Client: My target is a Chloroflexota protein containing a class 1 helix-hairpin-helix DNA-binding motif, and this sequence may be just one domain of it: MKNDGIIKVFQDIADLLELKGENPYKIRAYHNVVHAIKHLPVEVEQLVAEDRLKEVPGVGEAITKKLTELVTTGRLNYYEKLKAEFPEGVTALLDIPGVGPRTAMLLVTGLGIKSIDELETVIVGGKLAGLPHVGDKTAENILHHIKAMRSRQGLVSEWQG

My starting design is an 80-residue minibinder: GEEPKFKSKEELENFKKYVYNELEKVAKKKGYTLTVDMILEDDGAYVQIKAFDKNNKPKLSYMGAWSVGLLEYLIRELEQ

Backbone model:
Amino acid sequence: MKNDGIIKVFQDIADLLELKGENPYKIRAYHNVVHAIKHLPVEVEQLVAEDRLKEVPGVGEAITKKLTELVTTGRLNYYEKLKAEFPEGVTALLDIPGVGPRTAMLLVTGLGIKSIDELETVIVGGKLAGLPHVGDKTAENILHHIKAMRSRQGLVSEWQG
Amino acid sequence: GEEPKFKSKEELENFKKYVYNELEKVAKKKGYTLTVDMILEDDGAYVQIKAFDKNNKPKLSYMGAWSVGLLEYLIRELEQ
């Protein structure tokens, strides 16, 4: 698994733990791992193969086991179990810049949205206004970020060079 | 590596005291006020460590997982 995929998984874990009201030291630990991976000059896969994860700041035994499992198997049981506690679609919406865990949960539970494409359709159709605390400006910002994210996906290869 | 494993809250409290005492050696020399807080989860220890100078200006702030090498890192940060 490439670093971008690992970052997505660990960002999601931090966000889902926040929704559960977990201890802030634990939530911060996952944010610290994301920050550290974003600044690595090499793939985490290489560090795992060389038994060098302990050189990464903020990576303790628990994080080492999780990173090793994710890199060597392509999935993380802890993440899958945590994700299963939430409605389908929550983690997909977390990919949208400006959509935090509480907003993602609100969109999914209030409108049954399971994907970014469904969210875009709902916004274009004007049906987002049915949710409390989601105004036209919020809907416009989300739509803007969806479109920008799709444009950025076409340019993502530059970030890996 | 040598990462501590805790079977009980008493072992965590003893480790917290050890960490406090090691950092306090440096903090005291600098005139800093030090706080160390730790919690135990099923997958490891998590910490918040802060130091402030005599004017209550932050000199060290760490929150996250305990890991190998963290104590040495924090000592170096305090010594700057």

Where does it sit?

Consultant: Its strands and loops face two helix-and-loop stretches of the target, around Asn23 to Asn32 and Gly58 to Ile63. Every structure and effect here comes from a computer prediction, with nothing measured. Each candidate is compared with the parent, the best design so far.

Client: True or false: with M63L+A65Q, the binder no longer binds as well as the parent.

Consultant: True, predicted binding is far worse. Binder Met63, on the third strand, lies against target Pro24, Tyr25 and Arg28, and its backbone hydrogen-bonds to Asn32. Binder Ala65 just grazes target Ala29 and Gly58. The candidate has no reliable docking position. Branched leucine may fit poorly, or glutamine may need too much room.

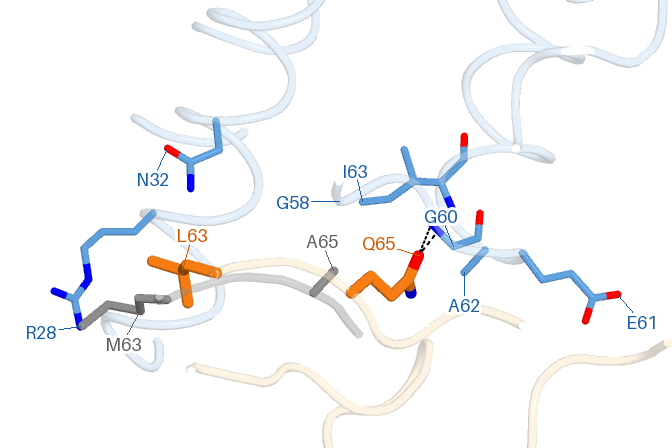
M63L+A65Q near target Arg28, Asn32 and Gly58, with old side chains gray, new ones orange and target residues blue. Here and below, any dashes link polar atoms that lie close in one sampled model; the discussion ignores those that don't recur across predictions.

Client: Would E41Q+M63D hurt how the binder sticks?

Consultant: Yes, it is predicted to hurt badly, leaving no dependable complex. Binder Glu41, on the first strand, forms a salt bridge with target Lys26 but sits near the like-charged Glu22. Glutamine removes that charge, while aspartate replaces Met63's long nonpolar chain with a short acid. Either could be responsible.

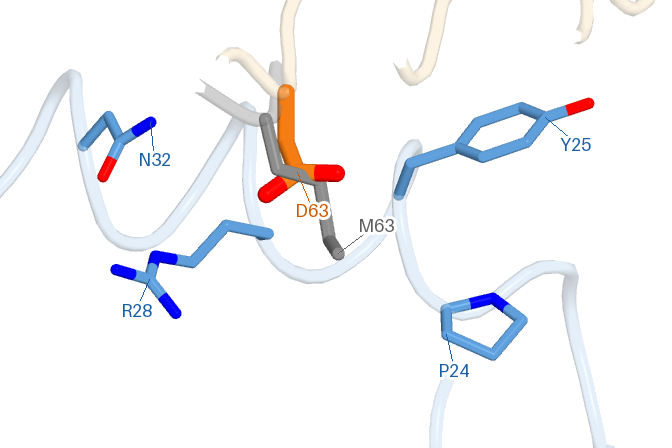
M63D beside target Pro24, Tyr25, Arg28 and Asn32.

Client: Suppose E3P+I39L+Y62F+S67M were present. Would this be a poorer binder?

Consultant: Yes, a much poorer one in the model, with no clear placement. Binder Glu3, in a loop, rests on target Gly60 and Glu61 and hydrogen-bonds to the latter's backbone, which proline could disrupt. Binder Ile39 meets target Asn23 and Tyr25, while binder Tyr62 and Ser67 make only glancing contact. The four effects can't be separated.

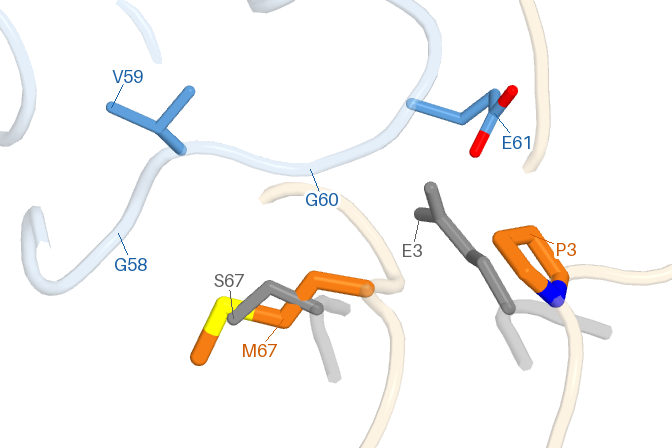
S67M and E3P near target Gly58, Val59, Gly60 and Glu61.

Client: Does Q48N tend to improve or spoil binding?

Consultant: It improves predicted binding, so this candidate becomes the parent. Binder Gln48, on the second strand, both touches target Tyr25 and hydrogen-bonds to it. Asparagine keeps the contact without the bond. The shorter amide may sit more comfortably against the ring, though the contacts don't explain the gain.

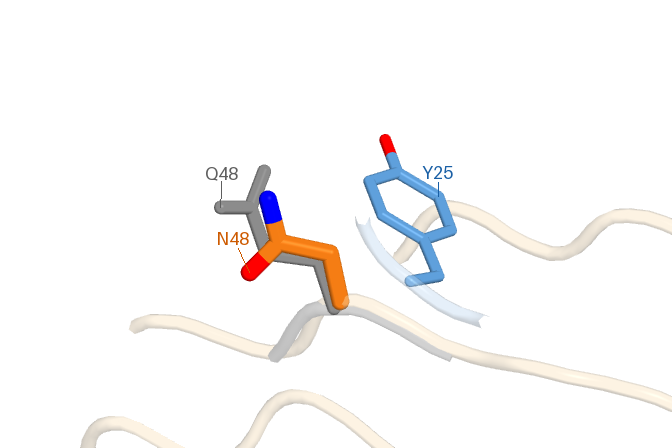
Q48N next to target Tyr25.

Client: True or false: D43E+V47A+Y62E+A65F leaves the binder weaker than this parent.

Consultant: True, it is predicted to be far weaker, without a trustworthy pose. Binder Asp43, in a loop, touches target Ala62 and pairs with Lys66. Glutamate keeps the charge but reaches farther. The other positions only brush the target, though phenylalanine adds considerable bulk at 65. No single cause stands out.

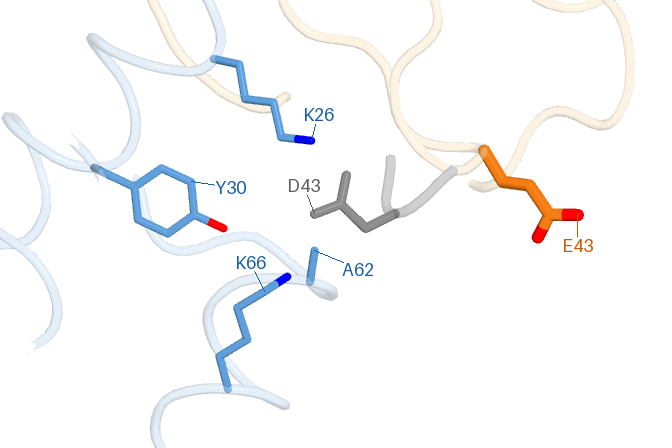
D43E laid onto the parent's pose, near target Lys26, Tyr30, Ala62 and Lys66.

Client: Would Y46E+V47I hurt?

Consultant: Yes, a large loss is predicted, and the docking becomes uncertain. Binder Tyr46, on the second strand, lies across target Tyr25, Lys26 and Ala29. Glutamate can't supply that broad aromatic surface. This seems the likelier cause, since binder Val47 hardly reaches target Tyr25, but the mutations come together.

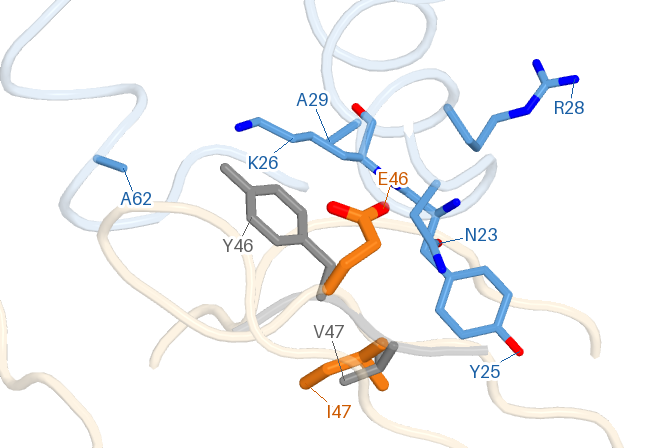
Y46E+V47I laid onto the parent's pose, near target Tyr25, Lys26 and Ala29.

Client: Suppose I add F6L+N14D+I39V+E41I. Is the binder poorer?

Consultant: No, it is predicted to be better, and all four carry forward. Binder positions 6 and 14 make no lasting target contact, before or after. Val39 keeps target Tyr25 but loses Asn23, which Ile41 now touches along with Lys26. Replacing Glu41 gives up a salt bridge but also removes an acid near target Glu22. That trade may help, though no mutation earns the credit alone.

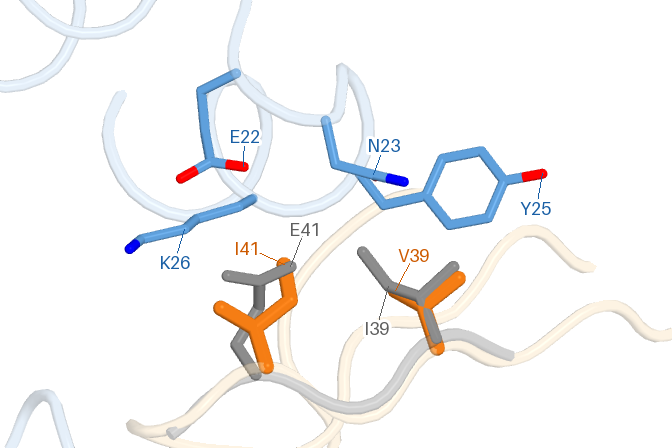
E41I and I39V beside target Glu22, Asn23, Tyr25 and Lys26.

Client: Does I41T+Y46K+G64L+A65F improve or spoil binding?

Consultant: It spoils predicted binding severely, and no convincing complex forms. Threonine trims binder Ile41's nonpolar surface, and lysine replaces the Tyr46 ring with a positive charge near target Lys26. Binder Gly64 and Ala65 skim the target helix around Ala29, where larger side chains could crowd it. Any of these might contribute.

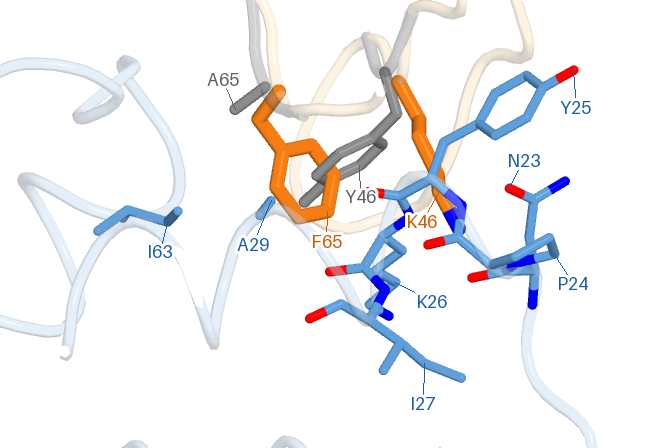
A65F and Y46K laid onto the parent's pose, near target Tyr25, Lys26, Ala29 and Ile63.

Client: True or false: with M63S+R76K, the binder falls short of the parent.

Consultant: True, far short by prediction, with its position unresolved. Binder Arg76, on the second helix, has no consistent target contact. Suspicion therefore falls on losing Met63, whose reach along target Tyr25 and Arg28 serine can't match. That remains an inference, since Met63 isn't changed alone.

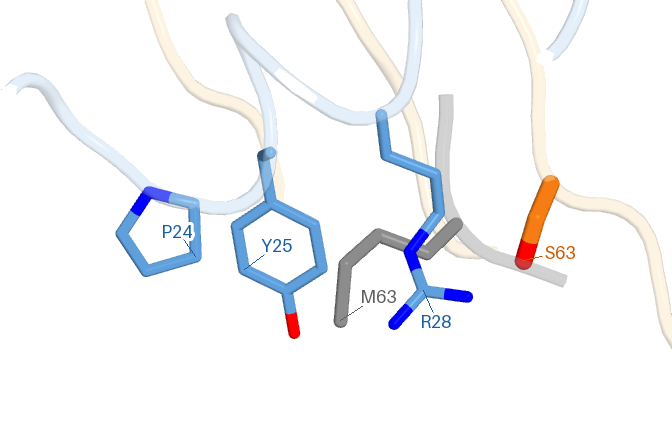
M63S near target Pro24, Tyr25 and Arg28.

Client: Would D43N+V47A hurt the binder's grip?

Consultant: Yes, it is expected to hurt greatly, leaving no reliable pose. In this parent, binder Asp43 bridges to both target Lys26 and Lys66 and touches Ala62. Asparagine has a similar shape but lacks the charge. Shrinking binder Val47 could also unsettle its strand.

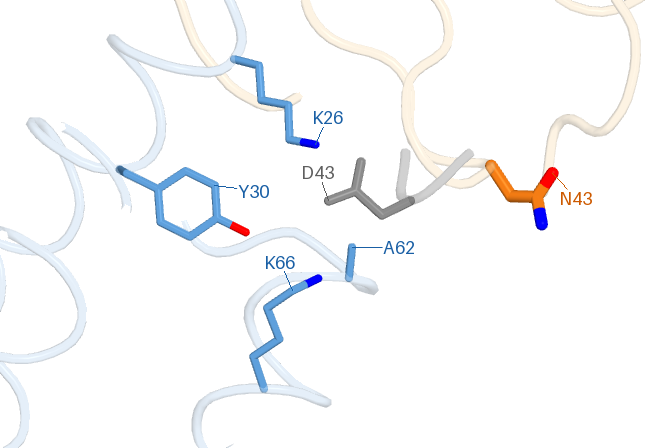
D43N laid onto the parent's pose, near target Lys26, Tyr30, Ala62 and Lys66.

Client: Suppose D43L were the only mutation. Would binding be poorer?

Consultant: Yes, far poorer in the prediction, with no settled docking. This isolates binder position 43. Leucine can't pair with either target lysine and may suit the loop badly. Given the glutamate and asparagine candidates, both charge and short length may matter, although those carry other mutations.

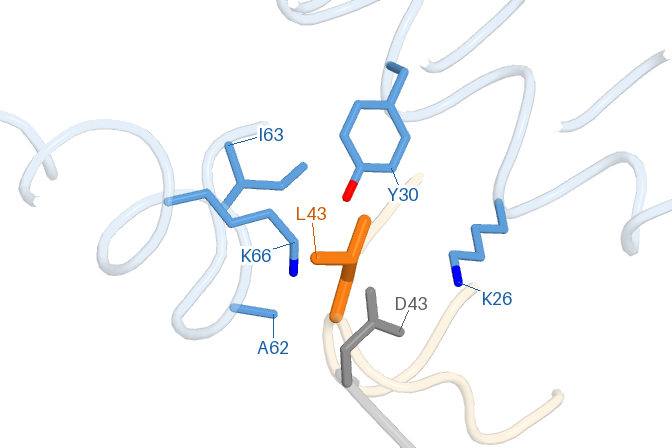
D43L laid onto the parent's pose, near target Lys26, Ala62 and Lys66.

Client: Does A45L+Y73E tend to improve or spoil things?

Consultant: It improves modelled binding, giving a new parent. Neither binder position, 45 on the second strand or 73 on the second helix, holds a contact with the target before or after. Binder Asp43 also stops touching target Ala62. The contacts don't account for the gain, which may arise within the binder's own fold.

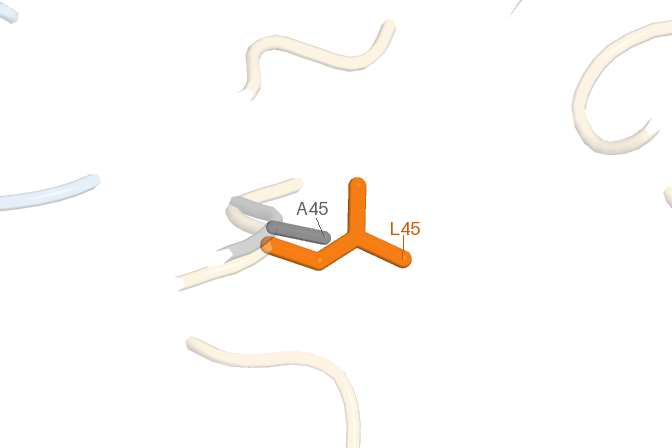
A45L, with no target residue close enough to be drawn.

Client: True or false: A65L weakens binding.

Consultant: True, the predicted drop is large, and the binder finds no dependable position. Binder Ala65 lightly touches target Ala29, Gly58, Gly60 and Ile63. Light contact apparently doesn't mean spare room. Crowding would fit this single mutation, as well as the earlier candidates with glutamine or phenylalanine here.

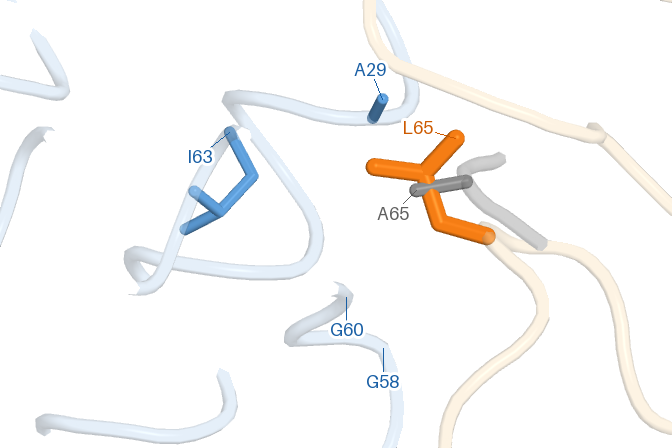
A65L among target Ala29, Gly58, Gly60 and Ile63.

Client: Would D37N+Y46F hurt?

Consultant: Yes, it is predicted to hurt a great deal, although the binder still docks. Binder Phe46 keeps tyrosine's contacts with target Tyr25, Lys26 and Ala29. On the binder's first strand, Asn37 still touches target Tyr25 but loses Asp37's hydrogen bond to it. That bond may matter, since carboxylates are strong acceptors, but so may Tyr46's missing hydroxyl.

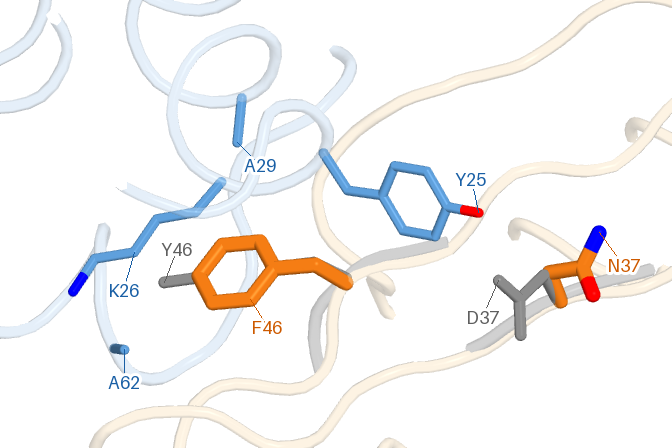
Y46F and D37N near target Tyr25, Lys26, Ala29 and Ala62.

Client: Suppose G44M+Y46V+N48A+Y62T were present. Is this a poorer binder?

Consultant: Yes, a far poorer one by prediction, with no credible placement. Binder Tyr46 and Asn48 both shrink, probably uncovering target Tyr25. Methionine adds bulk where binder Gly44 grazes target Ala62, and threonine removes the lightly engaged ring of binder Tyr62. The blame can't be divided.

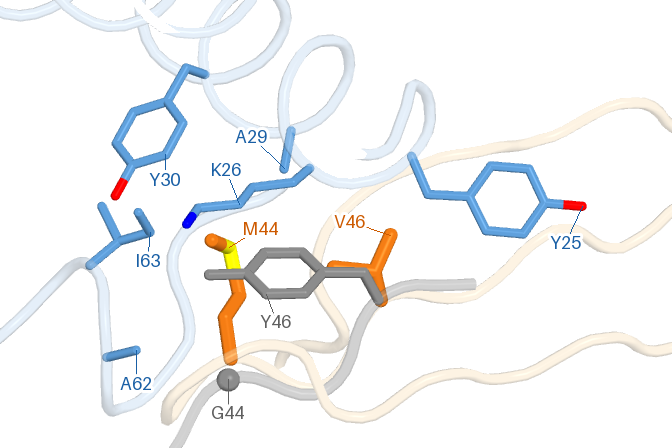
Y46V and G44M laid onto the parent's pose, near target Tyr25, Lys26, Ala29 and Ala62.

Client: Which design comes out best overall?

Consultant: The one carrying F6L+N14D+I39V+E41I+A45L+Q48N+Y73E. Its predicted binding is far better than the starting design's, and its interface is modelled with confidence: GEEPKLKSKEELEDFKKYVYNELEKVAKKKGYTLTVDMVLIDDGLYVNIKAFDKNNKPKLSYMGAWSVGLLEELIRELEQ

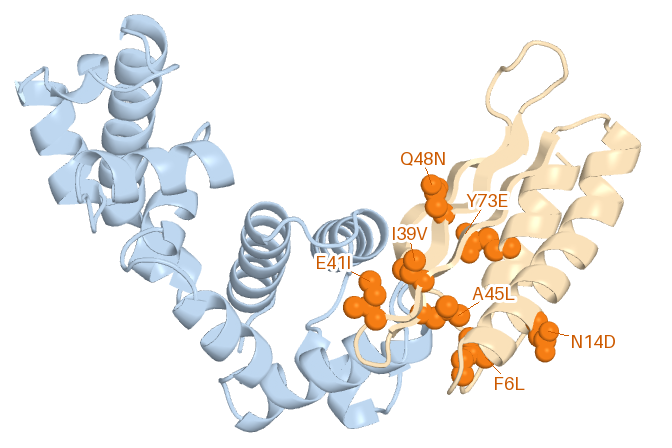
The final complex, with the target pale blue, the binder pale orange and side chains that differ from the start as orange spheres.

Client: So what does this target want from a binder?

Consultant: The predictions favor surrounding target Tyr25 with a hydrogen-bonding acid at binder position 37, valine at 39, tyrosine at 46, a short amide at 48 and methionine at 63, which also reaches target Arg28. Beside target Lys26, they favor nonpolar Ile41 and an acidic loop, where Asp42 supplies the salt bridge in the final design. Binder Glu3 and Lys5 hold the target's Gly60 and Glu61 edge.

They also favor keeping binder Asp43 and a small residue at 65, where leucine alone is very costly at either position. Replacing Tyr46 or Met63, or neutralizing Asp37, looks risky too, though that evidence comes only from combined mutations.